# Editing a minibinder against a Leptospiraceae anti-sigma factor antagonist

The target is an anti-sigma factor antagonist from a Leptospiraceae bacterium.

Target sequence: MVEFEHINHPTHTIIALKGEVDLYGVGDLKKELMKYIEENKDSINSLAIDMSQLKYMDSSGIALMANLQKKVKAQGGKFYLLAVNEDIMNVLRLSALDSFFNIHESADALP

Starting binder: MSEFEIEFKERIETLSEEEIKEYLILLIEIKYRLASDDDGEGDEEIDRLINKAIEIIKAELEELNQ

Predicted starting complex, target first:
């Protein structure tokens, strides 16, 4: 199952994911994240998904990340993925999406 | 061939046939999930990237089966 929490940061909205993003959990996660982004649209200048504690992400999780990027960009914000582990990074590379996302090592590396 | 296409093809060429089939399935699943979850507007960049990646993978699978 996937859990998430908000991480305090002075300039970026950071949401950390823990566990696994798959078909069984992605629907609830999407609903919660989209609601959060909409309710906070005036305060979100950038949104970063911290993946340092995420063990697994399948096609449903990848599609969710793409939809979050679309939502944030549509309201004028920037979207980032943080601390993508090697297994997930390889999936992104082999799905041709490593250049599609803005990927950084940590919140400290964000512009 | 673009720089992206060259780099992606090189990545795919390092894989076994079974791995390539798994990633083709992944790409097809991502494509359909994005289409079904879209709020009425597509993202032309991701659609183009995924479609090109699928094309490259299918060509590699055809070569392996010759």
């Amino acid at each position: 199952m996937v859990e998430f929490e908000h991480i305090n940061h002075p300039t970026h909205t950071i949401i950390a994911l823990k566990g696994e993003v798959d078909l069984y959990g992605v629907g609830d996660l999407k609903k919660e994240l989209m609601k959060y982004i909409e309710e906070n649209k005036d305060s979100i200048n950038s949104l970063a998904i911290d993946m340092s504690q995420l063990k697994y992400m399948d096609s449903s999780g990848i599609a969710l990340m793409a939809n979050l990027q679309k939502k944030v960009k549509a309201q004028g914000g920037k979207f980032y993925l943080l601390a993508v582990n090697e297994d997930i990074m390889n999936v992104l590379r082999l799905s041709a999406l490593d250049s599609f996302f803005n990927i950084h090592e940590s919140a400290d590396a964000l512009p | 061939m673009s720089e992206f296409e060259i780099e992606f093809k090189e990545r795919i060429e390092t894989l076994s046939e079974e791995e390539i089939k798994e990633y083709l399935i992944l790409l097809i699943e991502i494509k359909y999930r994005l289409a079904s979850d879209d709020d009425g507007e597509g993202d032309e960049e991701i659609d183009r990237l995924i479609n090109k990646a699928i094309e490259i993978i299918k060509a590699e699978l055809e070569e392996l089966n010759q």

All structures here are models, and the effects on binding are predicted from them rather than measured.

## Step 1: Phe8Tyr

In the binder's first helix, Phe8 rests against the target's Leu94 and Ala96. It would seem that Phe8Tyr leaves predicted affinity higher. Tyrosine keeps both contacts and adds a hydrogen bond to the Leu94 backbone, which probably explains the gain. This variant becomes the template, the best design so far, on which the next edits are made.

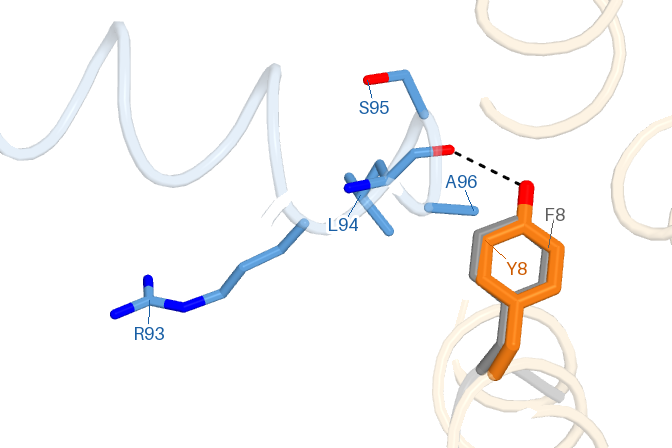
Phe8Tyr beside target Arg93, Leu94, Ser95 and Ala96, with the old side chain gray, the new one orange and target residues blue. Dashes in these pictures mark polar contacts in a single prediction; a bond that most other predictions lack is treated as absent in the text.

## Step 2: Glu41Gln/Glu45Leu

The backbone of binder loop residue Glu41 hydrogen-bonds to target Lys70, while Glu45, in helix 3, touches target Phe100. Modelled engagement of the target persists about unchanged. Gln41 has no lasting contact, and Leu45 still meets Phe100. Either the edits matter little or they offset each other, and the template stays.

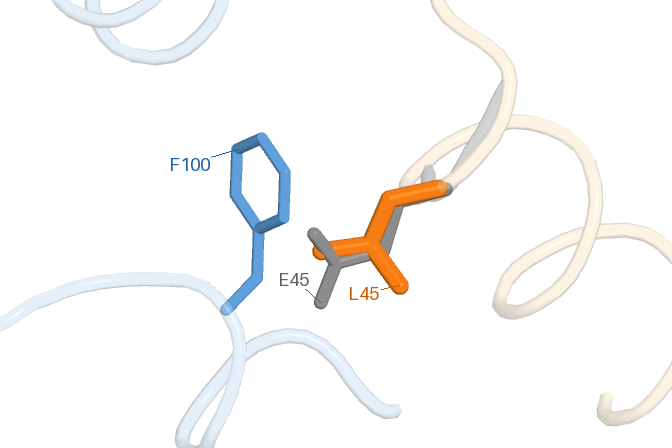
Glu45Leu next to target Phe100.

## Step 3: Ile30Tyr

Ile30, in the binder's second helix, sits against target Ser59 and Ile62. Carrying Ile30Tyr, the binder forms a predicted interaction far weaker than the template's. The model finds no reliable binding arrangement, so there are no new contacts to interpret. The likely problem is a ring too large for the space.

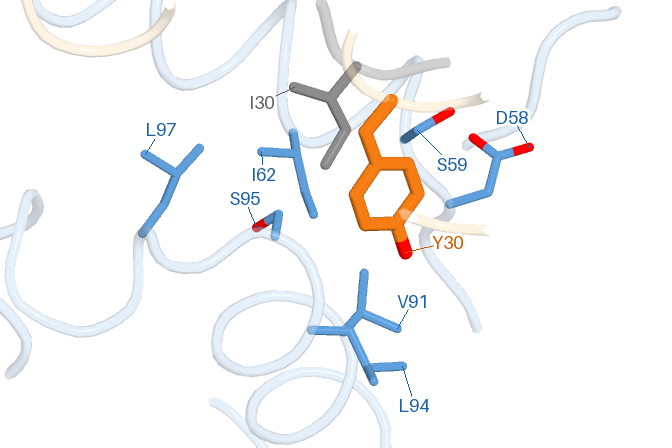
Ile30Tyr among target Ser59, Ile62, Val91, Leu94 and Leu97.

## Step 4: Tyr8Met/Ile30Leu

The binder is altered at Tyr8, which hydrogen-bonds to target Leu94, and at Ile30, which touches target Ser59 and Ile62. Its computed grip is thereby loosened. Met8 only grazes Arg93 and Leu94, Leu30 shifts toward Ile62 and Ala63, and binder Ile50 leaves target Leu97. Losing the ring and hydroxyl is a plausible cause, though leucine's different branching may contribute.

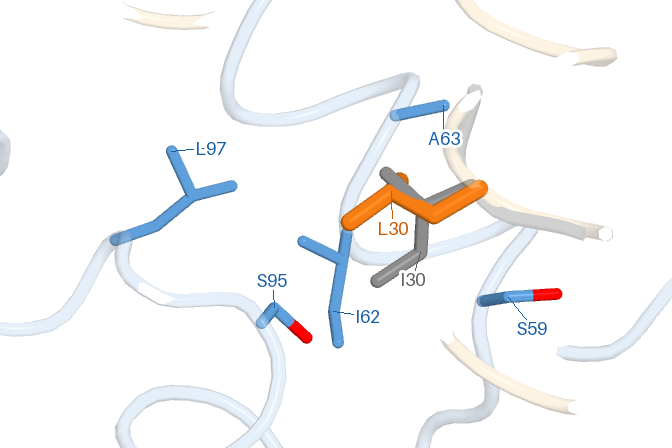
Ile30Leu near target Ser59, Ile62, Ala63 and Leu97.

## Step 5: Tyr8Ala/Glu45Phe

Binder Tyr8 covers target Leu94 and Ala96, and Glu45 lies against target Phe100. It would seem that this pair leaves predicted affinity much lower. No dependable complex emerges. Alanine removes most of the side chain at 8 while phenylalanine adds bulk at 45, and either could be responsible.

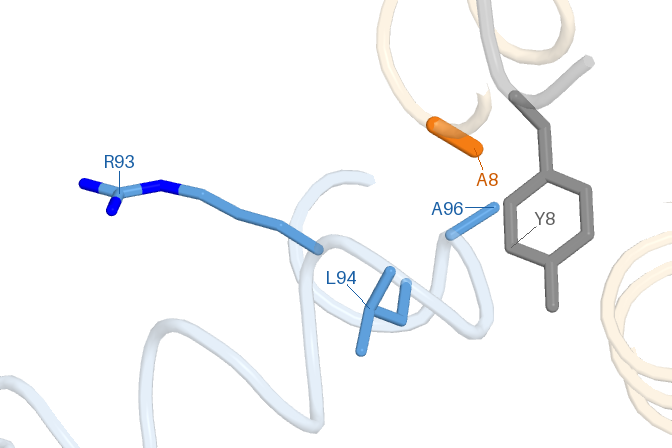
Tyr8Ala beside target Arg93, Leu94 and Ala96.

## Step 6: Glu22Lys/Gly40Phe

Neither Glu22 in binder helix 2 nor Gly40 in the following loop has a stable target contact. Predicted engagement by this variant intensifies, making it the template. Lys22 remains out of contact, but Phe40 lies against target Asn67 and Lys70.

The loop's other contacts change too: binder Asp39 gains a salt bridge to target Lys30, Gly42 gains a backbone hydrogen bond to Lys70, and Asp38 loses its bridge to Lys70. Binder Ile50 also leaves target Leu97. The ring probably helps seat the loop, although an effect of the charge reversal at 22 cannot be excluded.

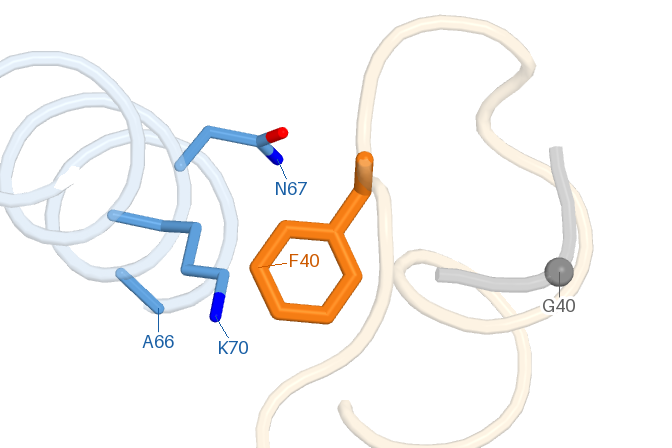
Gly40Phe near target Ala66, Asn67 and Lys70, with the old binder laid onto the new pose.

## Step 7: Phe40Ser/Leu49Phe

Binder Phe40 touches target Asn67 and Lys70, while Leu49, in helix 3, touches target Leu97 and Phe100. With both replaced, the modelled interaction is weaker than the template's. Ser40 hardly reaches Lys70, and Phe49 trades Leu97 for Ser99. Lost loop packing and an awkward fit at 49 are both plausible reasons.

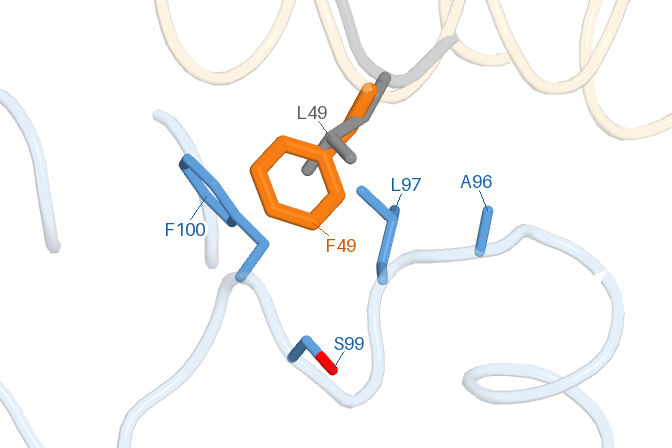
Leu49Phe beside target Ala96, Leu97, Ser99 and Phe100.

## Step 8: Asp39Ser/Ile46Ala

The binder is altered at Asp39, the salt-bridge partner of target Lys30, and at Ile46, which meets target Leu97 and Phe100 from helix 3. Its expected grip slackens. Ser39 merely brushes Lys70, Ala46 retains only Phe100, and binder Gly42 loses its hydrogen bond. Giving up both a charge pair and hydrophobic bulk probably accounts for the decline.

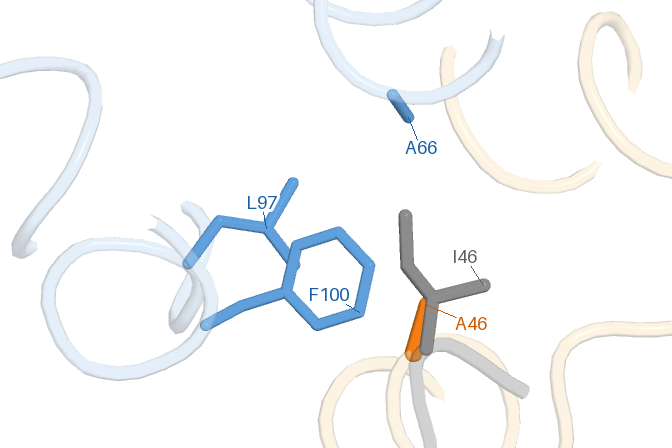
Ile46Ala near target Ala66, Leu97 and Phe100.

## Step 9: Tyr8Met/Asp43Ile

Binder Tyr8 bonds to the backbone of target Leu94, and loop residue Asp43 touches target Phe100. It would seem that these edits leave computed affinity far lower. Met8 touches Leu94 without the hydrogen bond, and Ile43 has no persistent partner. Binder Lys22 and Tyr23 now reach target Asp87, while Arg11, Leu26 and Leu27 lose contacts. This suggests that the binder has shifted, though which edit moves it is unclear.

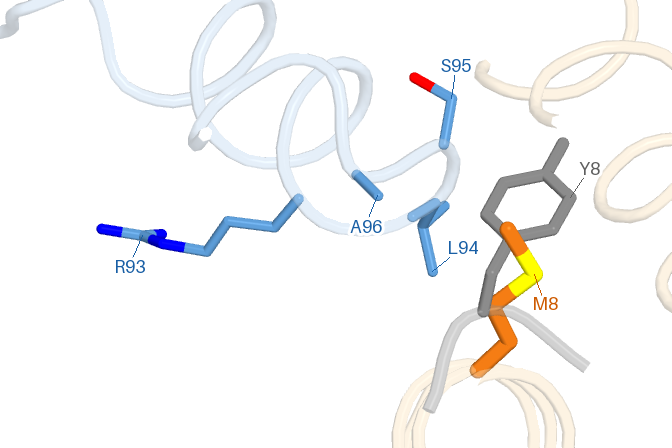
Tyr8Met beside target Arg93, Leu94, Ser95 and Ala96.

## Step 10: Glu45Pro/Leu49Asn

Binder Glu45 and Leu49 both meet target Phe100, and Leu49 also reaches Leu97. Modelled engagement by this variant wanes. Pro45 only skims Phe100, while Asn49 exchanges its packing for a hydrogen bond to the Ala96 backbone. That bond presumably cannot repay the lost hydrophobic cover, and proline may also disturb helix 3.

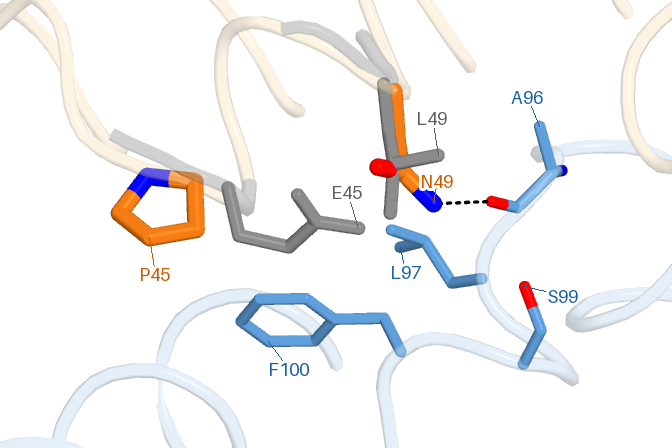
Glu45Pro and Leu49Asn near target Ala96, Leu97, Ser99 and Phe100.

## Step 11: Arg11Glu/Leu34Lys

Arg11, in binder helix 1, lies along target Arg93, hydrogen-bonds to its backbone and forms a salt bridge with Asp98. Leu34, in helix 2, touches target Ala63. Carrying both edits, the binder is predicted to interact more weakly than the template. Glu11 pairs with Arg93 but loses the backbone bond and Asp98, Lys34 moves to Ala66, and binder Phe40 leaves Lys70. The new bridge may be a poor substitute, and lysine probably suits the nonpolar spot less than leucine.

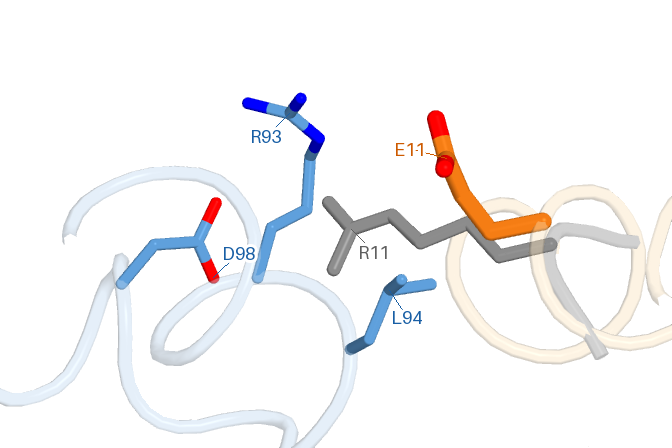
Arg11Glu beside target Arg93, Leu94 and Asp98.

## Step 12: Ile46Leu/Leu49Ile

The binder is altered at Ile46 and Leu49, which both contact target Leu97 and Phe100. Its predicted grip is thereby tightened, and this becomes the template. Leu46 touches Phe100, Ile49 touches Ala96 and Phe100, and binder Tyr23 gains target Val91. Since both edited positions lose Leu97, the contacts alone don't explain the gain. The swapped branching may simply fit better.

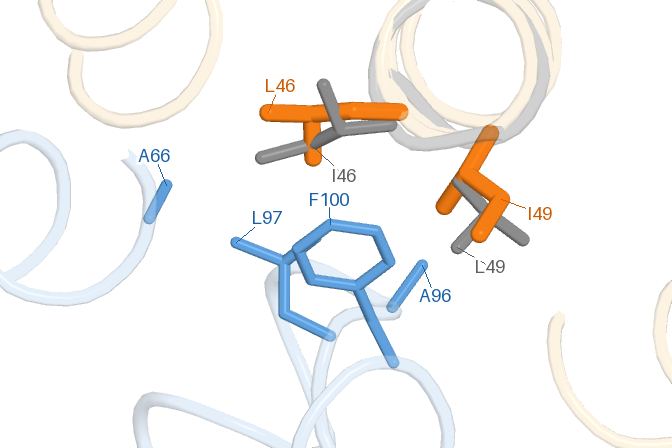
Ile46Leu and Leu49Ile near target Ala66, Ala96, Leu97 and Phe100.

## Step 13: Arg33Ile

In binder helix 2, Arg33 lies against target Ser59 and Ser60 and hydrogen-bonds to Ser59. It would seem that Arg33Ile raises expected affinity, so it joins the template. Isoleucine gives up the hydrogen bond but touches both serines and Ala63. These small residues probably suit a compact nonpolar neighbour better than a long, charged one that is costly to remove from water.

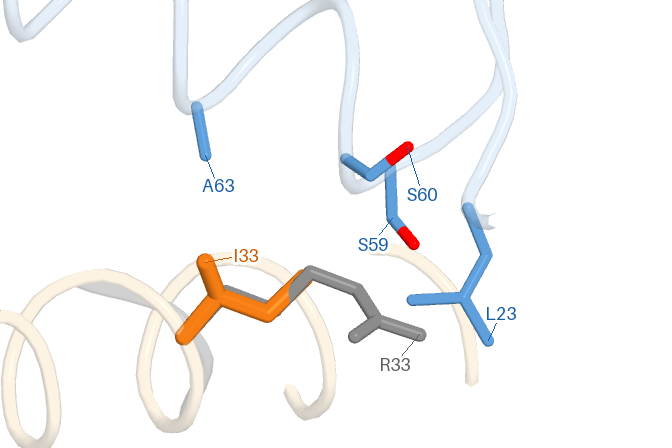
Arg33Ile beside target Leu23, Ser59, Ser60 and Ala63.

## Step 14: Gly42Ile/Asp43Pro

In the binder loop, the Gly42 backbone bonds to target Lys70 and Asp43 touches target Phe100. Computed engagement by this variant weakens. Ile42 scarcely meets Lys70, and Pro43 moves from Phe100 to Lys70. Binder Glu41 takes over the backbone bond, but Asp39 loses its bridge to target Lys30. Both new residues restrict the backbone, which may distort the loop.

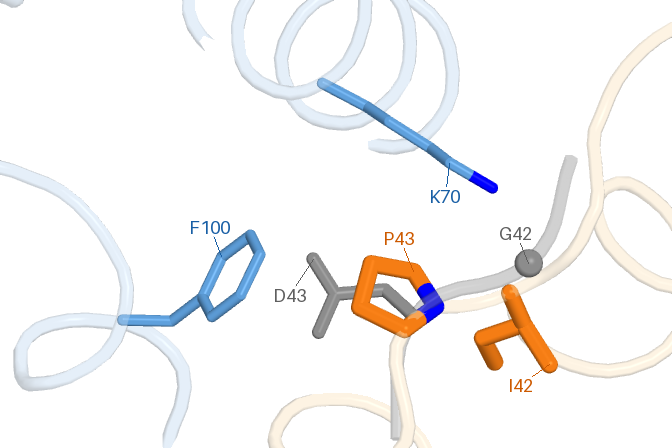
Gly42Ile and Asp43Pro near target Lys70 and Phe100.

## Step 15: Leu27Phe/Ile49Tyr

Leu27, in binder helix 2, contacts target Ser95, while Ile49 contacts target Ala96 and Phe100. With these edits, the modelled interaction is much weaker than the template's. Phe27 adds Leu94 and Tyr49 trades Ala96 for Ser99. Further away, binder Ile33 loses target Ala63 and Asp37 loses its bridge to target Lys30. One or both rings may be pushing the binder out of position.

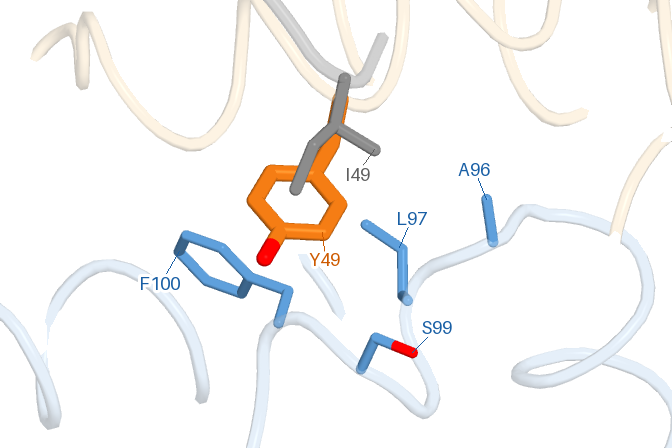
Ile49Tyr beside target Ala96, Leu97, Ser99 and Phe100.

## Step 16: Leu27Asn

The binder is altered only at Leu27, the neighbour of target Ser95. Its predicted grip is loosened. Asn27 still touches Ser95, so the contacts offer no clear explanation. Enclosing a polar amide without a new hydrogen bond to the target is a plausible cost.

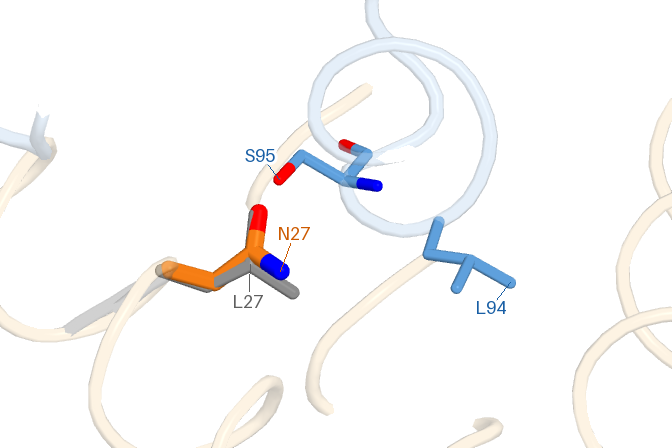
Leu27Asn next to target Leu94 and Ser95.

## Step 17: Phe40Trp

Binder Phe40 rests on target Asn67 and Lys70. It would seem that Phe40Trp leaves modelled affinity about where it was. Tryptophan keeps both contacts and adds Ala66, suggesting that the site has room for a larger ring but little to gain from it. The template keeps phenylalanine.

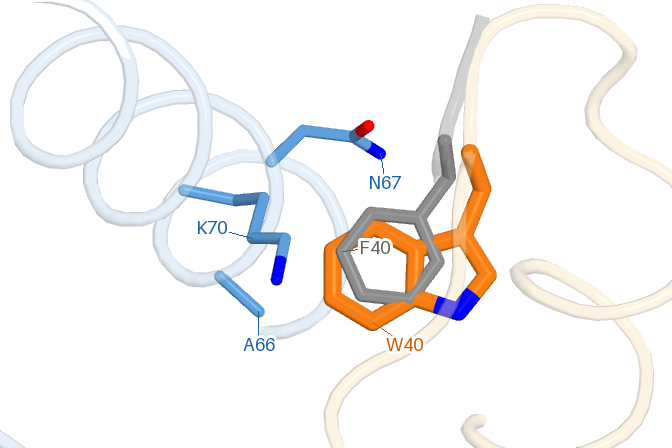
Phe40Trp beside target Ala66, Asn67 and Lys70.

## The best design and what the target favors

The best design is the template from step 13, carrying Phe8Tyr/Glu22Lys/Arg33Ile/Gly40Phe/Ile46Leu/Leu49Ile. It is predicted to bind far better than the starting binder, with a confidently modelled interface.

Final binder: MSEFEIEYKERIETLSEEEIKKYLILLIEIKYILASDDDFEGDEELDRIINKAIEIIKAELEELNQ

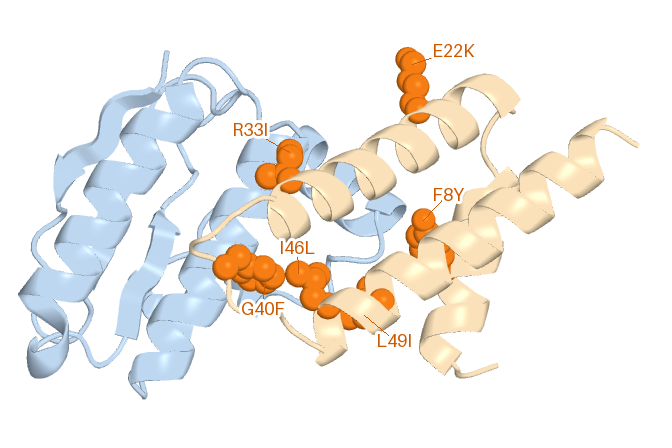
The final complex, with the target pale blue, the binder pale orange and side chains that differ from the start as orange spheres.

Around target Arg93 to Asp98, the predictions favor tyrosine at binder position 8, combining packing with a backbone hydrogen bond, and leucine at 27. Arginine at 11 also appears useful. Against target Ser59 to Ala63, they favor aliphatic side chains: isoleucine at 30 and 33, and probably leucine at 34. Target Phe100 is best covered by leucine at 46 together with isoleucine at 49. In the binder loop, the preferred arrangement has an aromatic ring at 40 against target Asn67 and Lys70, aspartates at 37 and 39 facing target Lys30, and glycine at 42.

The clearest things to avoid are tyrosine at 30 and asparagine at 27. Paired edits also argue, less directly, against removing the ring at 8, placing rings at 27 or 49, shrinking 46, making 49 polar or stiffening the loop.